# A nanobody against a Spirosoma 4-carboxymuconolactone decarboxylase

The target is a 4-carboxymuconolactone decarboxylase from Spirosoma, or possibly one domain of it. Its site combines helical surfaces with neighboring loops and the N-terminal tail, and the binder is a 112-residue nanobody. All structures and outcomes here are predictions from a structural model, plausible but untested by experiment.

Target sequence: MNFFVGESTFDRGMHVRRMVLGDAHVDKANDQINELTADFQQFITHYAWGEIWTRPGLSKPNRSLITLAMLIALNRKTEFQMHVRAALNNGVSAAEIKEVIMQSALYCGLPAANEAFHLASEIVNQQP

Starting nanobody: EVQLVESGGGLVQAGGSLRLSCVASGITIKRNWMAWYRQPPGNERDWVATISSGGTDYADSVKGRFTVSRDNAKNTLYLQMNSLEPEDTATYYCWDDRNNIWGQGTLVTVSS

Co-folded model of the target and the binder:
Amino acid sequence: MNFFVGESTFDRGMHVRRMVLGDAHVDKANDQINELTADFQQFITHYAWGEIWTRPGLSKPNRSLITLAMLIALNRKTEFQMHVRAALNNGVSAAEIKEVIMQSALYCGLPAANEAFHLASEIVNQQP
Amino acid sequence: EVQLVESGGGLVQAGGSLRLSCVASGITIKRNWMAWYRQPPGNERDWVATISSGGTDYADSVKGRFTVSRDNAKNTLYLQMNSLEPEDTATYYCWDDRNNIWGQGTLVTVSS
């Protein structure tokens, strides 16, 4: 049973966002909010983090694994590297990240997987 | 058998402290997202605190008073509750995200 916090979906989303991405990352993103971007930032926190990431059907580690695969496929290098760090925070092992990249070689191609290994290595090698 | 068992609840005067424990068996909680929730009498279950590999987070109502932690060697999650108030009266539950399991709950009653 996965209970919604008695506050708004936005408030729950912000807690999840900070735990997954880190306070420094979220503080920087919030500091950059302006009139053009404010509605979109609210939508991200509400929908992505408050509605999707809180659904009980997949655990946080599994959600990180599928997110990594999609970011490889979309060639989103900065987001991929950020989400490698998030995956480790969510309890994903380096071995599991390796398997995601190996699987992505089949469906995304060897050059994409090679780049993903390079980017992931930078984060994994920072681990204690 | 996979289970979470909370303990450490009881009756305490306002301003007092309690430490709740949640012992996991049949699973390893290392690196898991785990959380404490509470259900006040007659109300829905509210989030209290979360711990993951990357840190901890707290509901605004308990920040500065409650601390979540875990001991991987004992496979146990803790909630240290200080400066307790009558509004903290609730049944406290632990939850493990990876396995989507809950404990049975432990009752905390804070008297005036």
């Amino acid at each position: 049973m996965n209970f919604f916090v008695g506050e708004s979906t936005f408030d729950r989303g912000m807690h999840v966002r900070r735990m997954v991405l880190g306070d420094a990352h979220v503080d920087k993103a919030n500091d950059q909010i302006n009139e053009l971007t404010a509605d979109f930032q609210q939508f991200i926190t509400h929908y992505a983090w408050g509605e999707i990431w809180t659904r009980p059907g997949l655990s946080k580690p599994n959600r990180s694994l599928i997110t990594l695969a999609m970011l490889i496929a979309l060639n989103r290098k900065t987001e991929f590297q950020m989400h490698v760090r998030a995956a480790l925070n969510n309890g994903v092992s380096a071995a599991e990240i390796k398997e995601v990249i190996m699987q992505s070689a089949l469906y995304c191609g060897l050059p994409a997987a090679n780049e993903a290994f390079h980017l992931a290595s930078e984060i994994v090698n920072q681990q204690p | 058998e996979v289970q979470l068992v909370e303990s450490g609840g009881g009756l305490v005067q306002a301003g007092g402290s309690l430490r709740l424990s949640c012992v996991a068996s049949g699973i390893t909680i290392k690196r898991n997202w785990m959380a404490w929730y509470r259900q006040p009498p007659g109300n829905e279950r509210d989030w209290v605190a979360t711990i993951s590999s990357g840190g901890t987070d707290y509901a605004d109502s308990v920040k500065g008073r409650f601390t979540v932690s875990r001991d991987n060697a004992k496979n146990t999650l803790y909630l240290q509750m200080n400066s307790l108030e009558p509004e903290d009266t609730a049944t406290y539950y632990c939850w493990d995200d990876r396995n989507n399991i809950w404990g049975q709950g432990t009752l905390v009653t804070v008297s005036s």

Numbering runs sequentially along each chain and follows no antibody scheme. At the start, the nanobody's W33 lies against target V16, M19, V20 and K60, while its CDR2 reaches target H15, M19 and N89. CDR3 supplies salt bridges, and framework aromatics meet the target's tail. Each variant is compared with the parent, the best design up to that point.

## CDR2 and CDR1 along target M19, N89 and G91

S52->N, in CDR2, is expected to enhance affinity greatly. The serine only grazes target M19 and N89, whereas asparagine packs against both and hydrogen-bonds to the M19 backbone. Its longer reach and amide group probably suit that exposed main chain. Framework E44 and W47 also pick up target V5 and F4, respectively, and this variant becomes the parent.

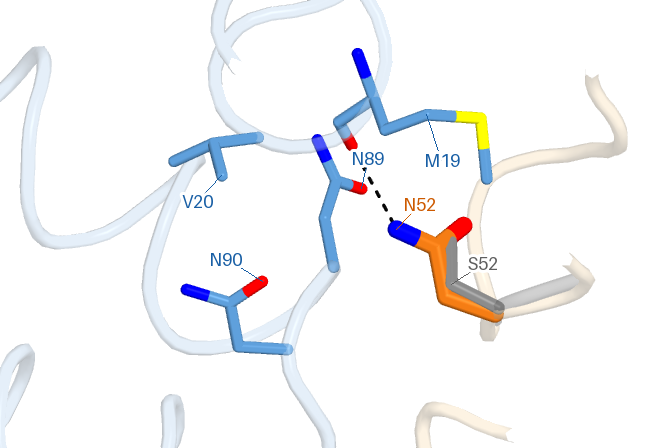
S52->N beside target M19, V20, N89 and N90, with the old side chain gray, the new one orange and target residues blue. Throughout, dashed lines are the polar contacts of just the one model drawn; only those that persist from model to model count as bonds in the text.

K30->S, in CDR1, leaves computed binding about where it was. Neither residue makes a lasting contact with the target, and the loss of E44's packing on target V5 has no evident cost. The parent keeps its lysine.

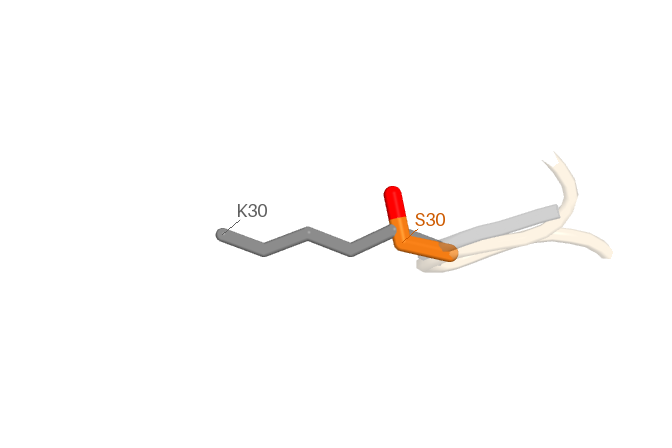
K30->S, with no target residue near enough to draw.

G55->P, in CDR2, is predicted to be severely damaging. The glycine just brushes target M19, and with proline the model cannot place the nanobody reliably. Proline's ring may forbid a backbone shape the loop needs.

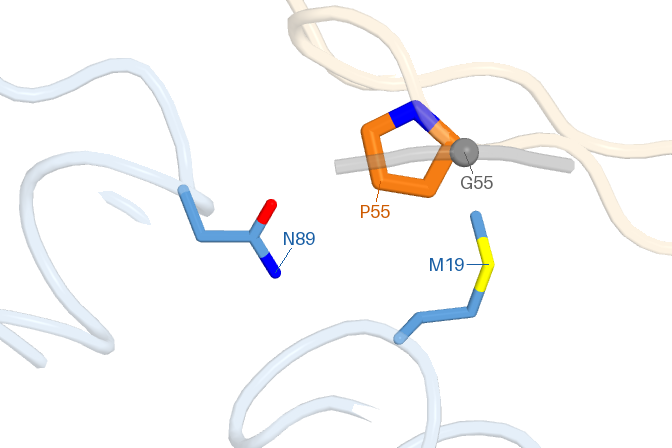
G55->P with target M19 and N89.

R31->G makes little difference to the prediction and is not adopted. This CDR1 arginine rests on target G91, while glycine only skims N89, N90 and G91; the E44 contact again disappears. The arginine's packing seems dispensable.

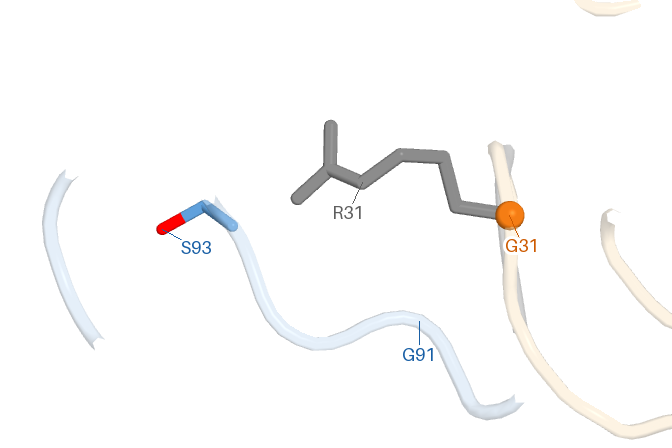
R31->G with target G91 and S93.

## CDR3 at target K60

With D97->G, computed binding goes down sharply. The aspartate packs on target S59 and K60, hydrogen-bonds to the K60 backbone and forms a salt bridge with its side chain. Glycine can offer none of that side-chain chemistry, and no dependable pose emerges. The carboxylate looks like an anchor, although added flexibility in CDR3 could also contribute.

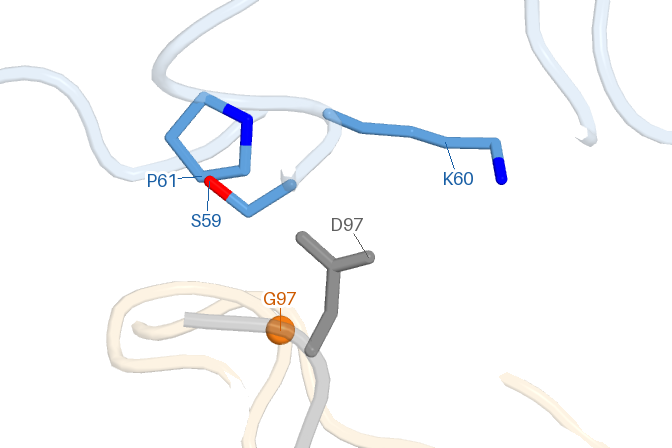
D97->G with target S59, K60 and P61.

## CDR2 against the helix of target H15 and M19

D57->W, in CDR2, is predicted to be tolerated, without gain. The aspartate hydrogen-bonds to target H15 and packs on H15 and M19; tryptophan instead lies on R18 and M19 and hydrogen-bonds to D23. Binder W47 shifts from H15 to M19, while W33 loses its packing on V16 and N52 its packing on M19. Gains and losses apparently cancel, and the parent stands.

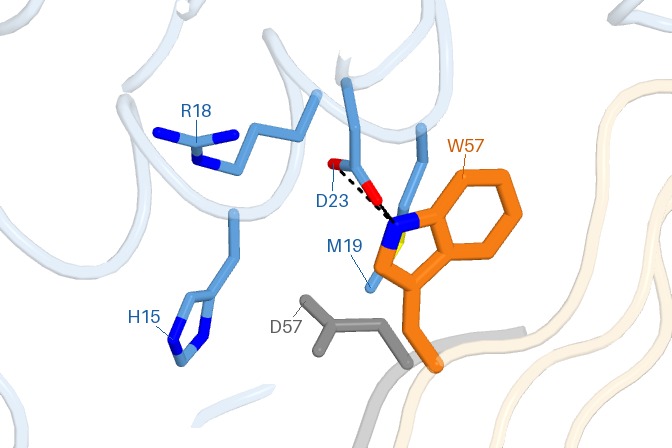
D57->W with target H15, R18, M19 and D23.

G55->S comes out behind in the prediction. Serine touches target M19 as lightly as glycine does, so the contacts do not explain the drop. The loop may favor a conformation that glycine adopts most easily.

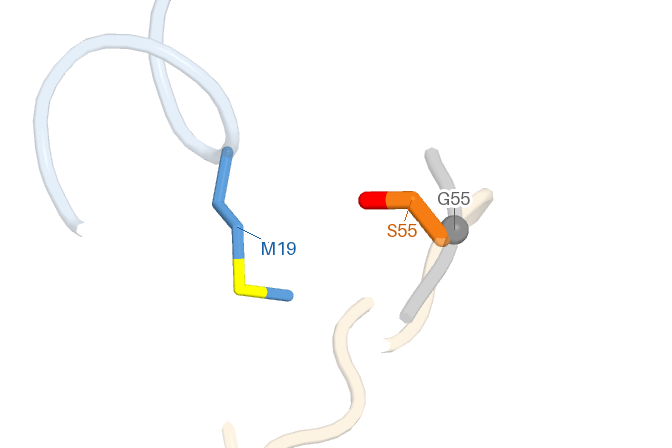
G55->S with target M19.

N52->M is expected to reduce affinity greatly. Methionine cannot replace the amide's hydrogen bond to the target M19 backbone, and the model finds no convincing arrangement of the complex. A longer, nonpolar side chain is probably a poor match for this polar spot.

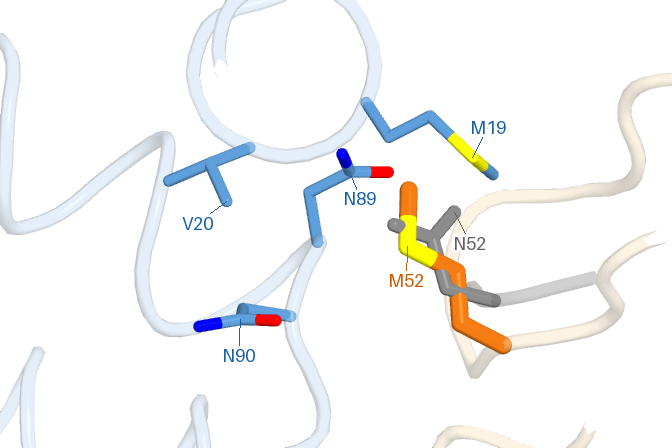
N52->M with target M19, V20, N89 and N90.

D57->H is predicted to impair binding. Histidine gives up target H15, packs on R18 and M19, and hydrogen-bonds to D23. Tryptophan makes the same exchange without penalty, so the contacts alone cannot account for the difference.

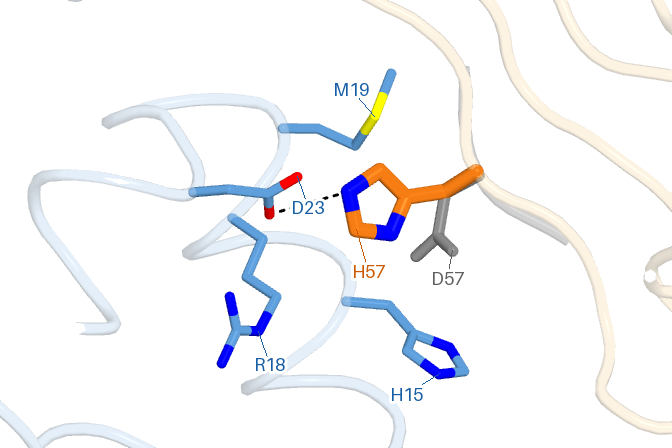
D57->H with target H15, R18, M19 and D23.

## CDR1 at the target G91 loop

N32->Q comes out ahead in the prediction. The asparagine has no stable partner on the target, but glutamine hydrogen-bonds to the backbone of G91. An extra methylene seems to bring the same amide chemistry within reach. Neighboring R31 also gains a hydrogen bond to the target V92 backbone, and the change joins N52 in the parent.

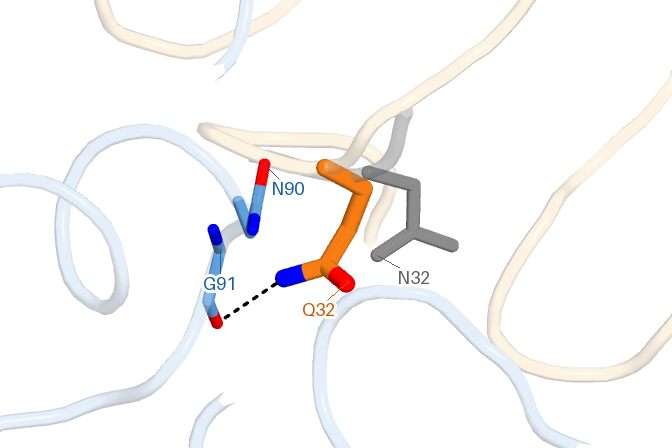
N32->Q with target N90 and G91.

## CDR2 between target D23 and N89

G55->R sends computed binding steeply down. Arginine packs on target M19 and G22, where glycine scarcely meets M19. The added contact evidently fails to compensate, perhaps because the loop loses its preferred shape.

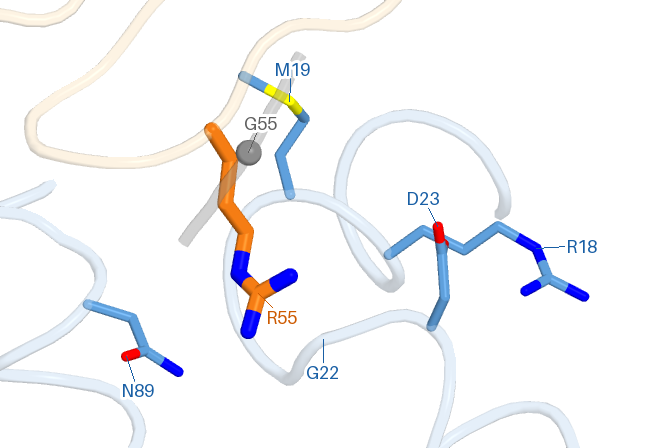
G55->R with target R18, M19, G22, D23 and N89.

D57->E is predicted to be roughly neutral, so aspartate stays. Glutamate retains the hydrogen bond to target H15 and the packing on H15 and M19, and extends to R18; binder T50 also gains target F3. The longer side chain brings its negative charge close to target D23, however, which may offset those additions.

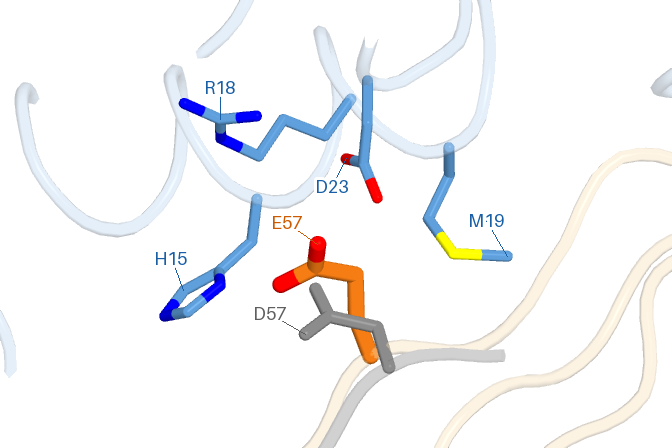
D57->E with target H15, R18, M19 and D23.

S53->A, in CDR2, is predicted to be advantageous and is carried forward. Both residues pack on target N89 and form a main-chain hydrogen bond with it, so the contacts offer no explanation. Possibly the serine hydroxyl pays a cost for leaving water without finding a partner.

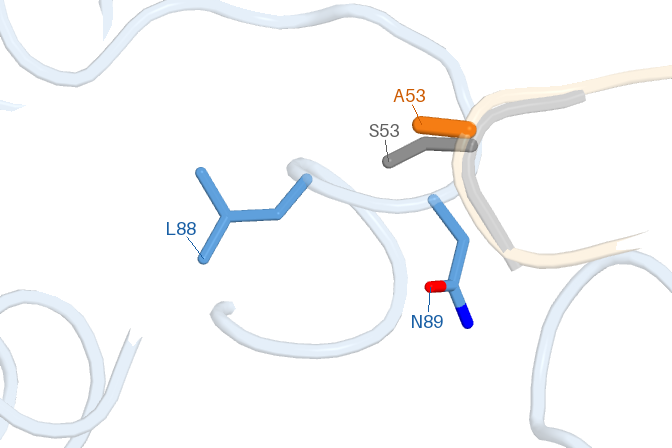
S53->A with target L88 and N89.

With D57->L, the design falls far behind in the prediction. Leucine still packs on target H15 and M19, but the hydrogen bond to H15 goes, as does W47's contact with that histidine. Leucine is the only residue tried here with no hydrogen-bonding side chain, which suggests that packing alone is insufficient.

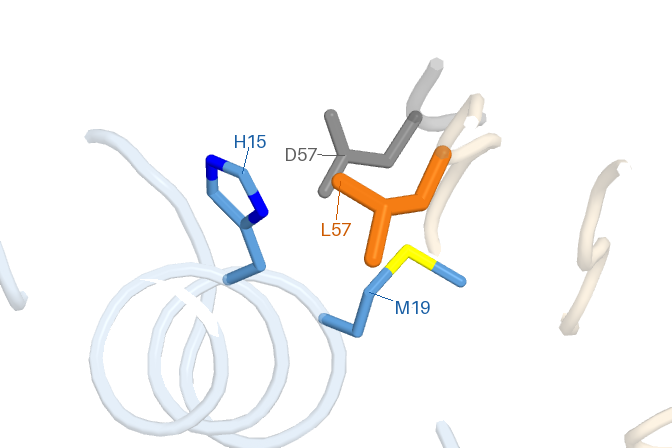
D57->L with target H15 and M19.

## CDR1 and CDR2 facing the target backbone

Q32->S is expected to reduce affinity. Serine loses glutamine's hydrogen bond to target G91 and makes no steady contact in its place. R98 in CDR3 also loses the hydrogen bond it now makes to the G91 backbone, along with its salt bridge to target E96. Like asparagine, serine appears too short, and glutamine may help position CDR3 as well.

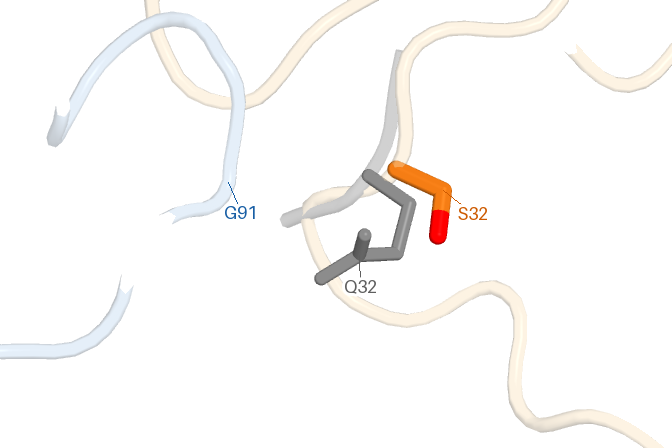
Q32->S with target G91.

G55->D is predicted to impair binding severely. Aspartate packs more fully on target M19 than glycine does, but sits near the like charge of D23. Binder G54 gains a backbone hydrogen bond to target N89, while R98 loses its bond to G91. Repulsion may contribute, but since every replacement tried here fares worse, a need for glycine itself is the simpler inference.

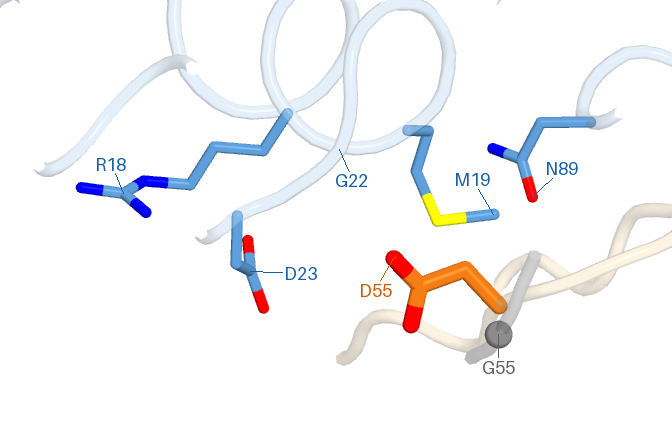
G55->D with target R18, M19, G22, D23 and N89.

For N52->T, computed binding drops by a large margin. In this parent, asparagine packs on target M19 and N89 and hydrogen-bonds to the backbone of each. Threonine keeps the bond to N89 and the packing on M19 but loses the rest, and binder T50 comes off M19. The short, branched side chain apparently cannot bridge the two target segments as the amide does.

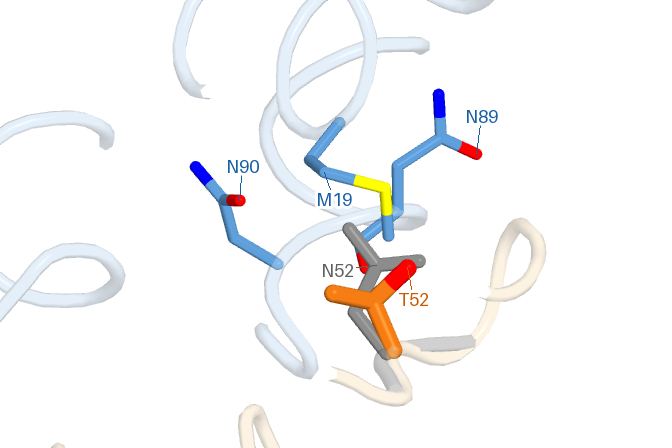
N52->T with target M19, N89 and N90.

## The assembled interface

The best design carries N32->Q/S52->N/S53->A. It comes out far ahead of the starting nanobody in the prediction, and its interface is modelled with confidence.

Final nanobody: EVQLVESGGGLVQAGGSLRLSCVASGITIKRQWMAWYRQPPGNERDWVATINAGGTDYADSVKGRFTVSRDNAKNTLYLQMNSLEPEDTATYYCWDDRNNIWGQGTLVTVSS

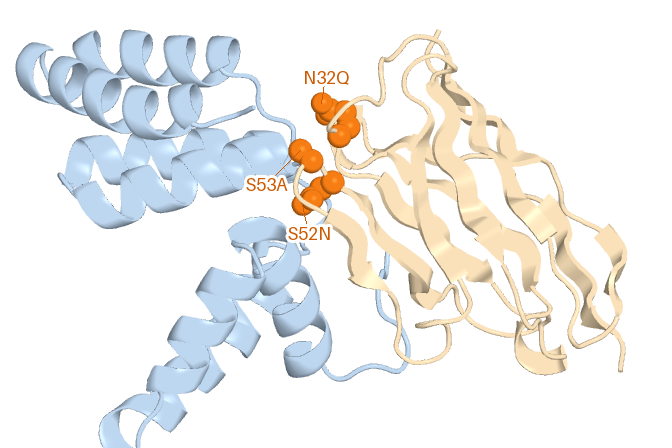
The final complex, with the target pale blue, the nanobody pale orange and side chains that differ from the start as orange spheres.

The predictions favor a binder that reaches this target's exposed backbone with amides of the right length: asparagine at 52, spanning target M19 and N89, and glutamine at 32, meeting G91. They prefer alanine to serine at 53, whose main chain pairs with N89, and glycine to everything else tried at 55. Binder D97 supplies the negative charge for target K60, and R98 pairs with target E96, although R98 itself is never varied.

Also unvaried are the aromatics: W33 on target M19, V20, K60 and N90, and Y37, W47, W95 and W102 along the tail residues M1, F3 and F4. Position 57 accepts aspartate, glutamate or tryptophan, while 30 and 31 each tolerate a smaller residue. The predictions argue against histidine or leucine at 57, shorter side chains at 32, serine, threonine or methionine at 52, stripping the side chain from 97, and giving up the glycine at 55.